# Minibinder substitutions against a Sel1 repeat family protein

The target was a Sel1 repeat family protein from a Thermoleophilaceae bacterium.

Target sequence: MRPSALSVLCATALLLGLSGCGREEPAVLSPACREGSGPVLRALRQAPSPVSLDGTPLSSCLRDAGDGGDLRDVGIGYLDAASTLATAAEKDPRGREALRLGYLIGAAHRGASSDQGPASEMVRRLDNEATRADKGSAAFRRGERAGQRGG

Starting binder sequence: MLEELLKLSPEEFLDYLDKKQAEQKKALKNNPNASKEEKRKAAEEFAKEQRKIRREYIKKHPEMEEILFLYENISEEIAKRVLD

The two are predicted to dock like this:
Amino acid sequence: MRPSALSVLCATALLLGLSGCGREEPAVLSPACREGSGPVLRALRQAPSPVSLDGTPLSSCLRDAGDGGDLRDVGIGYLDAASTLATAAEKDPRGREALRLGYLIGAAHRGASSDQGPASEMVRRLDNEATRADKGSAAFRRGERAGQRGG
Amino acid sequence: MLEELLKLSPEEFLDYLDKKQAEQKKALKNNPNASKEEKRKAAEEFAKEQRKIRREYIKKHPEMEEILFLYENISEEIAKRVLD
């Protein structure tokens, strides 16, 4: 580990954040958003109750990703989680994993609703994963509504 | 073939990319005689060809640049993880 290099990068990031005055706040993505599918899957166990990653809603992770690297890291975590849930939902279309997949999809749509650029590609990929589930099931729809409302 | 691809709308081009990735995945799965290294080399050649096609598409459709770079970042990272 090289703490000197990390310190310099953190200071530089803060200065760049200040120079982005014409952009919406907040400019900084929570580190919890970039930790991969494990934390996402664990947090989704709370669905349809509100789901967050260390206090950051799933939708906020997509909305707050400020550059392509952040969005890639968030996206891979969400896509891996969606793939895992979709595999389970194929086997049990009305189970808890179908609900959790719906929640993730709903939260992703919520997060990308104000962004027509790269976040829309992430949503497109997530929607493609969800096609393996029965999106008409009560479980999936309940999750989806909860994610759209507060995910 | 490239000329036809450059005429596709953004939505159609993304569908083309998805179709080609699905075909590549199926081809690698259905070749039981290929070694792990042969599969890795085939995947690398596929990624190389697709990068060239995406770059040419961006020249004709510059509004797609950010979307296609994200597509690339995600697709190649996922492929790398699958081959590990």
């Amino acid at each position: 580990m090289r703490p000197s290099a990390l310190s310099v990068l953190c200071a530089t990031a803060l200065l760049l954040g200040l120079s982005g005055c014409g952009r919406e706040e907040p400019a900084v993505l929570s580190p919890a958003c970039r930790e991969g599918s494990g934390p996402v899957l664990r947090a989704l166990r709370q669905a349809p109750s509100p789901v967050s990653l260390d206090g950051t809603p799933l939708s906020s992770c997509l909305r707050d990703a400020g550059d392509g690297g952040d969005l890639r890291d968030v996206g891979i975590g969400y896509l891996d989680a969606a793939s895992t849930l979709a595999t389970a939902a194929e086997k049990d279309p009305r189970g808890r994993e179908a609900l959790r997949l719906g929640y993730l999809i709903g939260a992703a749509h919520r997060g990308a609703s104000s962004d027509q650029g790269p976040a829309s590609e992430m949503v497109r990929r997530l929607d493609n994963e969800a096609t393996r589930a029965d999106k008409g099931s009560a479980a999936f729809r309940r999750g989806e509504r909860a994610g759209q409302r507060g995910g | 073939m490239l000329e036809e691809l450059l005429k596709l709308s953004p939505e159609e081009f993304l569908d083309y990319l998805d179709k080609k990735q699905a075909e590549q995945k199926k081809a690698l799965k259905n070749n039981p005689n290929a070694s792990k290294e042969e599969k890795r080399k085939a995947a690398e050649e596929f990624a190389k060809e697709q990068r060239k096609i995406r770059r040419e598409y961006i020249k004709k459709h510059p509004e797609m640049e950010e979307i296609l770079f994200l597509y690339e970042n995600i697709s190649e990272e996922i492929a790398k993880r699958v081959l590990d």

All structures and binding outcomes here were predicted, and none was measured.

## The helix 2 contact and the start of the helix 4 face

The first variant combined D18N on binder helix 2 with Y71G on helix 4. D18 had formed a salt bridge with target R124 and a hydrogen bond to N128, while Y71 only grazed target E121, R124 and R125. Predicted affinity went down. No reliable complex emerged. Neutralizing the aspartate or putting a flexible glycine in a helix could each have been responsible.

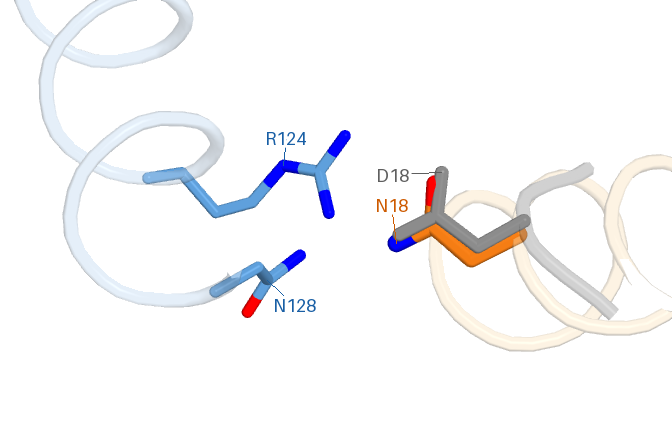
D18N laid onto the earlier pose beside target R124 and N128, with the old side chain gray, the new one orange and target residues blue. In every panel, a dashed line is a polar contact in that particular model; only those that persist from model to model count as bonds in the text.

D18S and E66R replaced the same aspartate and a helix 4 glutamate that rested against target P118. The pair weakened modelled binding. The binder's placement became uncertain. Serine could not keep the salt bridge, though the charge reversal at position 66 may also have mattered.

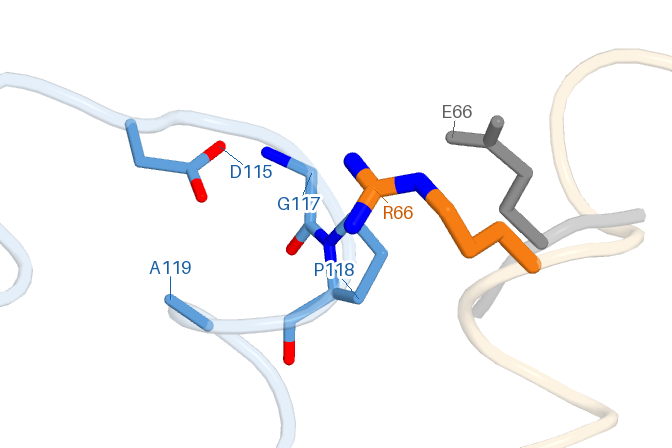
E66R overlaid on the earlier pose, near target D115, G117, P118 and A119.

I67H changed a helix 4 isoleucine that lay against target G117 and E121. By the model's reckoning, this variant was a weaker binder than the current lead, still the starting design. It had no dependable pose. A polar ring probably fitted the surface around the glycine less well than an aliphatic side chain.

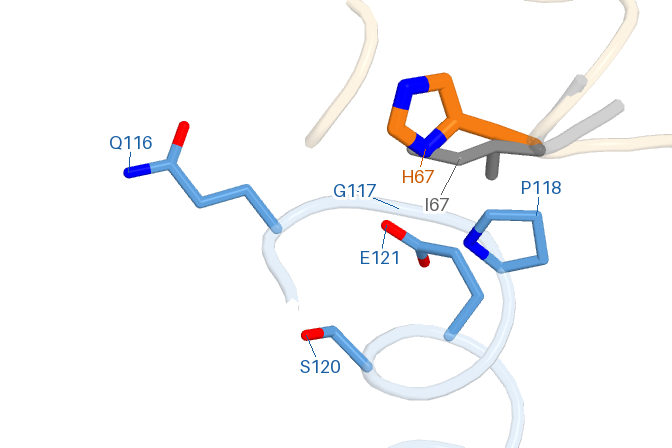
I67H beside target G117, P118 and E121.

## The middle of helix 4 and its surroundings

L70F replaced a leucine nestled among target L71, R72, P118 and E121. After this substitution, the binder was predicted to bind much more tightly, and it became the current lead. F70 kept those neighbors and also reached target M122, suggesting that the ring filled a partly hydrophobic hollow more completely. Binder N73 gained a hydrogen bond to target R72, while binder I74 and E77 picked up target G75 and R72, respectively. Binder R81 lost its salt bridge to target D80.

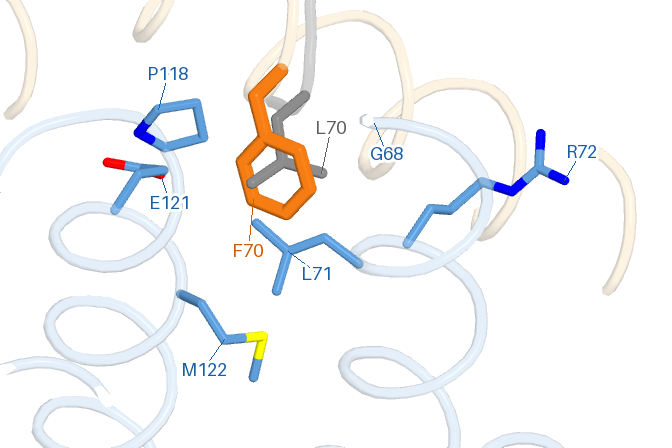
L70F among target L71, R72, P118, E121 and M122.

E66D shortened the glutamate beside target P118, and the accompanying F70L removed the ring that reached target M122. With both in place, the binder was expected to bind far less readily. No trustworthy pose was found. Undoing the phenylalanine gain was a likely cause, although E66D may have contributed.

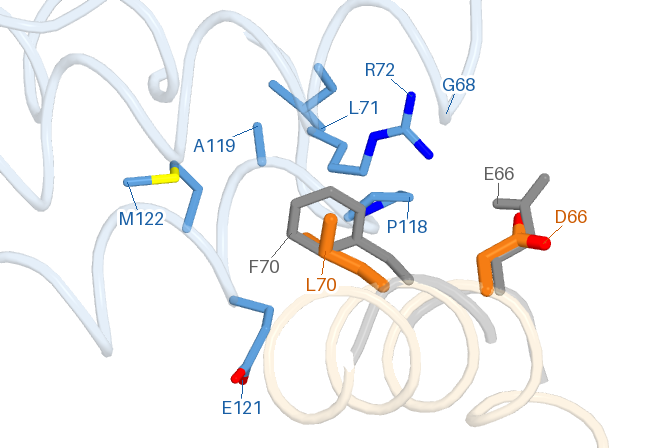
F70L and E66D on the earlier pose, with target L71, R72, P118 and M122.

The next variant paired E66N with I78L, at positions touching target P118 and I76, respectively. Computed binding was sharply reduced. Both new residues kept those partners, but target R72 lost its packing with binder F70 and its hydrogen bond with binder N73. A small shift of the helix might explain this, though neither substitution could be singled out.

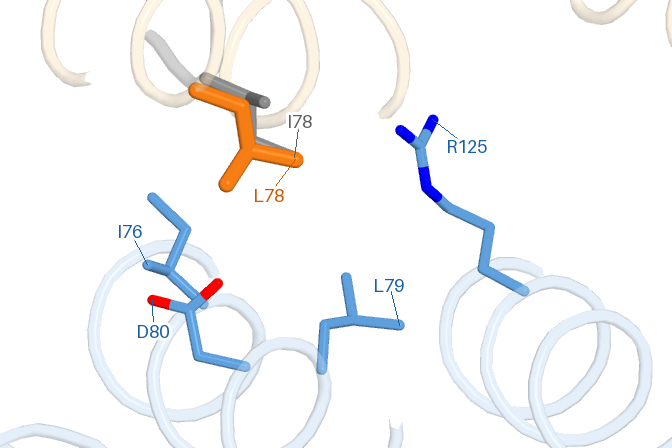
I78L near target I76, L79, D80 and R125.

F70R put a charged side chain where the ring had met target L71, R72, P118, E121 and M122. Predicted affinity fell steeply. The binder could not be placed reliably, probably because partly burying a positive charge among nonpolar groups and near target R72 was costly.

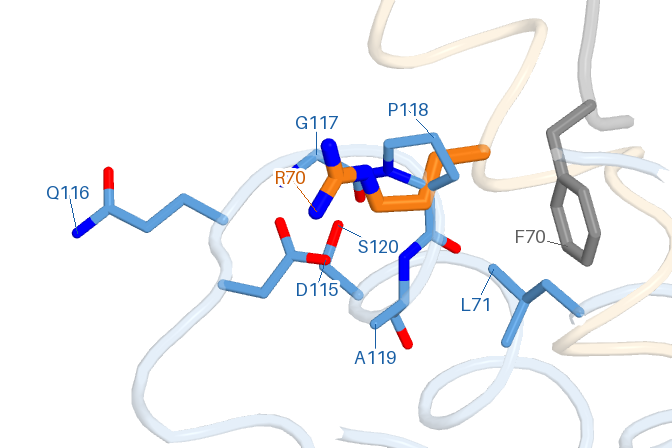
F70R superimposed on the earlier pose, near target L71, G117 and P118.

F70M exchanged the same ring for a flexible chain, alongside R81S at an arginine that leaned on target I76. Together they greatly weakened predicted binding. The pose was unresolved. Methionine may have filled the hollow poorly despite being hydrophobic, and serine was probably too short to replace the arginine's packing.

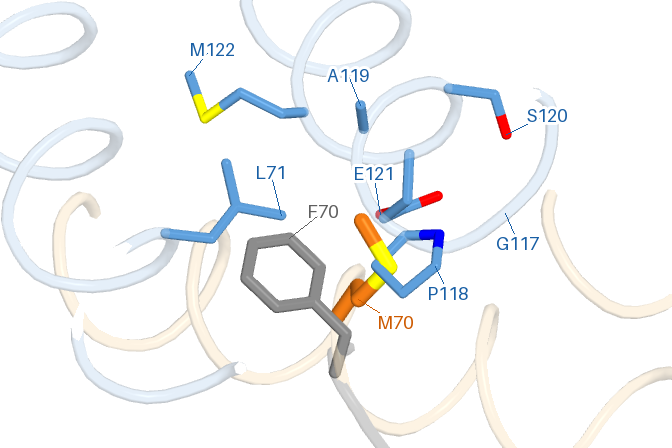
F70M on the earlier pose, with target L71, P118, E121 and M122.

## Contacts around the target's arginines

L14E altered a helix 2 leucine that lay against target R124. The model rated this variant a much weaker binder than the current lead. It yielded no convincing complex. Although glutamate can pair with arginine, this position seemed to need nonpolar packing, and the nearby target E121 may have repelled the new acid.

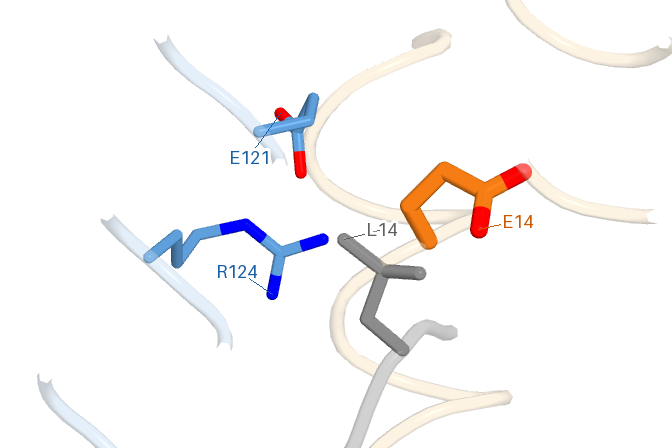
L14E beside target E121 and R124.

D18K reversed the charge that paired with target R124, while E77N changed a helix 4 residue touching target R72 and I76. Afterward, the binder was expected to bind far more loosely. Its position was uncertain. Repulsion between lysine and target R124 was plausible, but could not be separated from the loss of the glutamate.

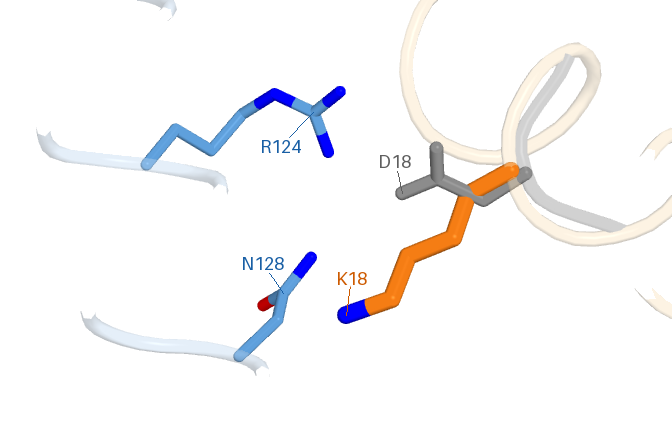
D18K overlaid on the earlier pose, beside target R124 and N128.

Y71F removed only the hydroxyl from a binder tyrosine that, in the current lead, rested on target R125. The modelled binder then bound much less readily. No reliable pose remained. A polar group may have been useful beside the arginine, but the tyrosine's contacts did not explain so large an effect.

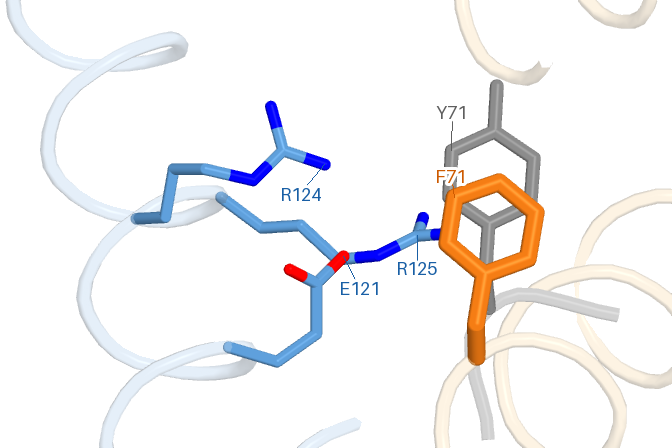
Y71F with target E121, R124 and R125.

F70S and E77Q changed the ring lodged by target L71, P118 and M122 and the glutamate against target R72 and I76. Predicted binding was greatly reduced. There was no dependable complex to inspect. A small polar serine probably left the hollow unfilled, and removing the charge near target R72 may have added to the loss.

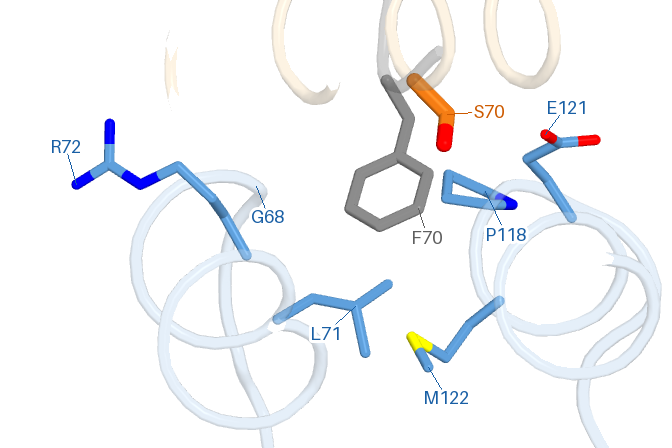
F70S on the earlier pose, among target L71, R72, P118 and M122.

F70W enlarged that ring, and R81F placed another aromatic where arginine had touched target I76. Computed affinity went down sharply. The model did not settle on a pose. Tryptophan may have been too bulky for the hollow, although R81F could also have been responsible.

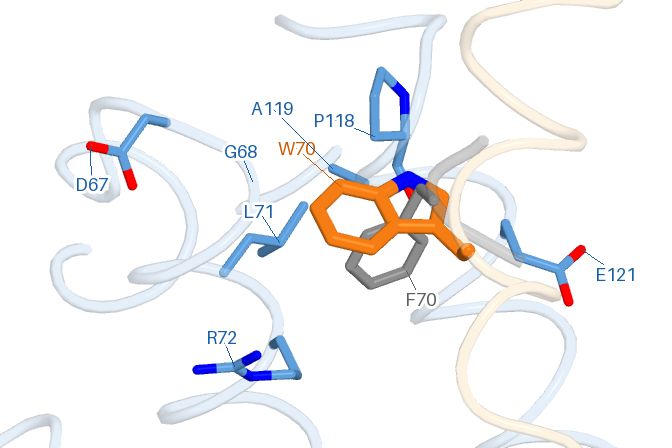
F70W laid onto the earlier pose, near target G68, L71, R72 and P118.

## The hydrophobic face of helix 4

I74L and I78L swapped isoleucines one helical turn apart for leucines. I74 had contacted target R72, G75, I76 and R125, and I78 had contacted target I76. The pair strengthened predicted binding and was carried forward in the current lead. L74 met target I76, L79 and R125, L78 stayed on target I76, and binder N73 lost its packing against target R72. Branching farther from the backbone may have improved the fit, and leucine also generally favors helices.

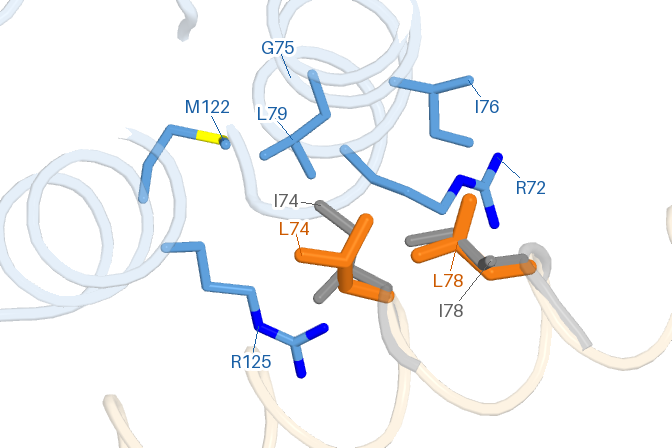
I74L and I78L with target R72, G75, I76, L79 and R125.

F70L, now alone, shrank the side chain surrounded by target L71, R72, P118, E121 and M122. By the model's estimate, the variant was a weaker binder than the current lead. Leucine kept all those contacts except M122. Binder E77 lost target R72, while binder N73 regained packing there and binder R81 again paired with target D80. These gains apparently did not make up for the ring's longer reach.

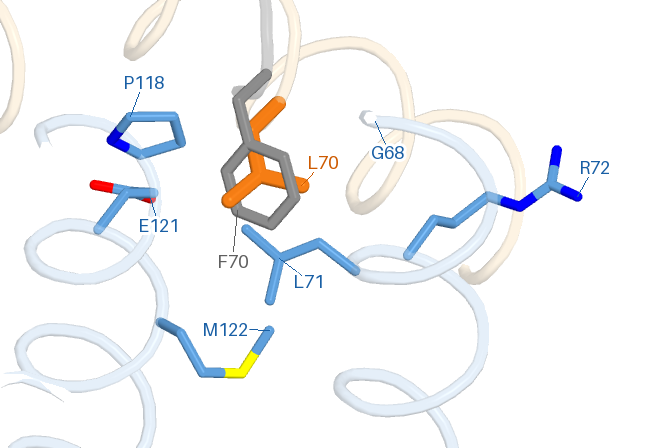
F70L among target L71, R72, P118, E121 and M122.

L74A trimmed the leucine that spanned target I76, L79 and R125. After this substitution, the binder was predicted to bind much more loosely. It lacked a reliable pose, probably because a methyl group could not cover this hydrophobic patch.

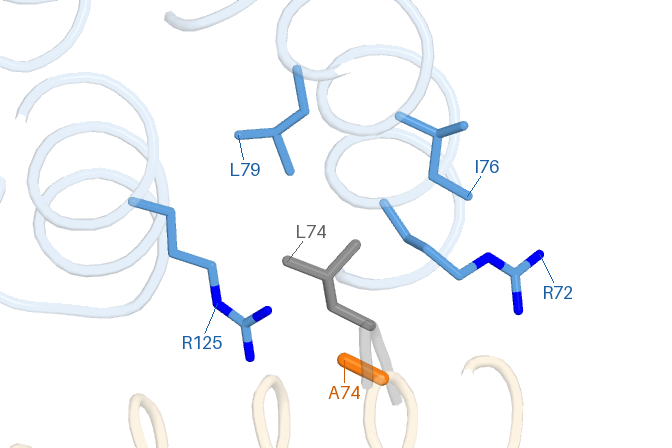
L74A on the earlier pose, beside target R72, I76, L79 and R125.

L74I restored isoleucine against the same patch while retaining binder L78. The binder was then expected to bind less readily. I74 touched target R72 and G75 as well as I76, L79 and R125, but binder F70 lost contact with target R72. Leucine was therefore preferred here despite having fewer neighbors, perhaps because isoleucine's branch disturbed the seating of the nearby ring.

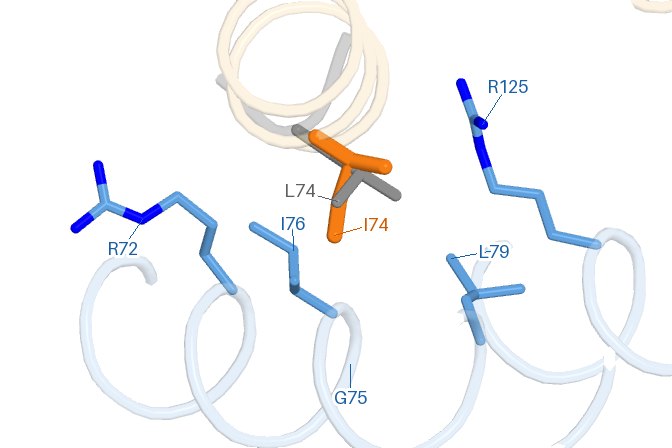
L74I with target R72, G75, I76, L79 and R125.

F70P and L74G replaced both the ring that reached target M122 and the leucine on target I76, L79 and R125. Modelled binding was severely reduced. No credible complex formed. The likely reasons were lost hydrophobic packing and the tendency of proline and glycine to disrupt helices.

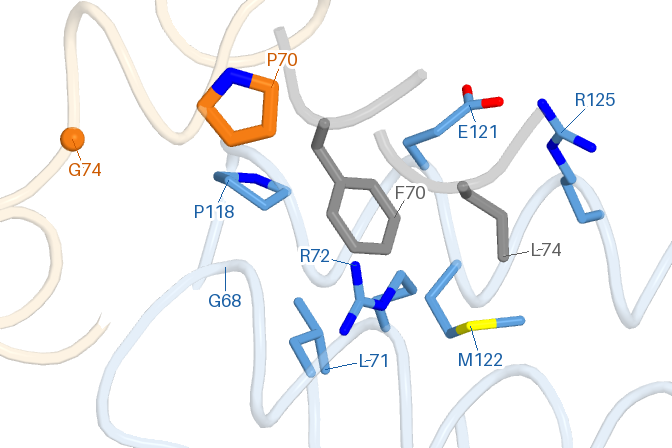
F70P and L74G overlaid on the earlier pose, with target L71, R72, P118, M122 and R125.

## The polar edges of helix 4

Y71E replaced the tyrosine lying against target E121 and R125, and N73S shortened the asparagine hydrogen-bonded to target R72. Predicted affinity went up, and the variant became the current lead. E71 still touched target E121 and formed a salt bridge with R125, while S73 preserved the hydrogen bond. Binder D15 gained a salt bridge with target R124, although binder D18 came close to the like-charged target E121. Better charge pairing with the arginines probably outweighed that repulsion, but neither substitution was tested alone.

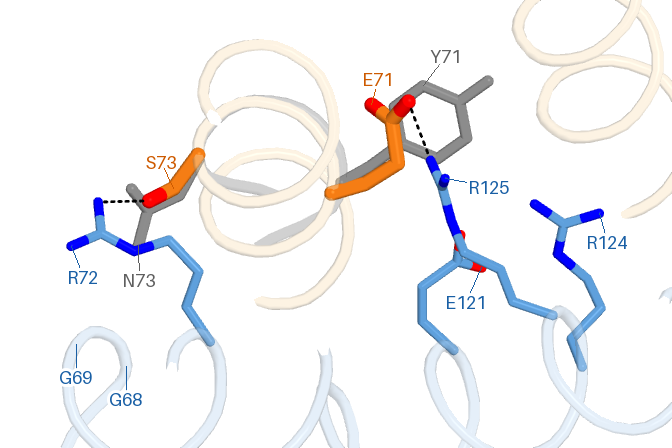
Y71E and N73S near target R72, E121, R124 and R125.

## The whole interface

The best design carried L70F, Y71E, N73S, I74L and L78 from the I78L substitution. It was predicted to bind far better than the starting design, with a confidently modelled interface.

Final binder sequence: MLEELLKLSPEEFLDYLDKKQAEQKKALKNNPNASKEEKRKAAEEFAKEQRKIRREYIKKHPEMEEILFFEESLSEELAKRVLD

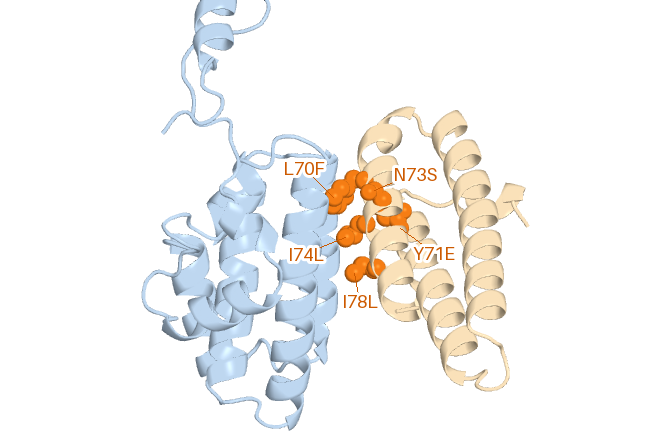
The final complex, with the target pale blue, the binder pale orange and side chains that differ from the start as orange spheres.

The predictions favored a hydrophobic center on binder helix 4. Position 70 did best with phenylalanine, which reached target M122 while touching L71, R72, P118 and E121. Position 74 preferred leucine, against target I76 and L79, over isoleucine or alanine. Nonpolar support came from binder I67 on target G117, binder L14 on target R124 and binder L78 on target I76, although the benefit of L78 was never isolated.

Around that center, the predictions favored acidic or hydrogen-bonding partners for the target's arginines: binder D15 and D18 for R124, binder E71 and S75 for R125, and binder S73 for R72. Evidence for these came from modelled contacts and paired substitutions, as did the case for keeping binder E66, E77 and R81.

The predictions argued against charge at binder position 14, histidine at 67, phenylalanine at 71, and leucine or arginine at 70. Every other replacement of F70, whether smaller or larger, also lowered predicted binding, though always alongside a second substitution. Variants that removed the acid at position 18 or put glycine or proline into helix 4 were likewise disfavored.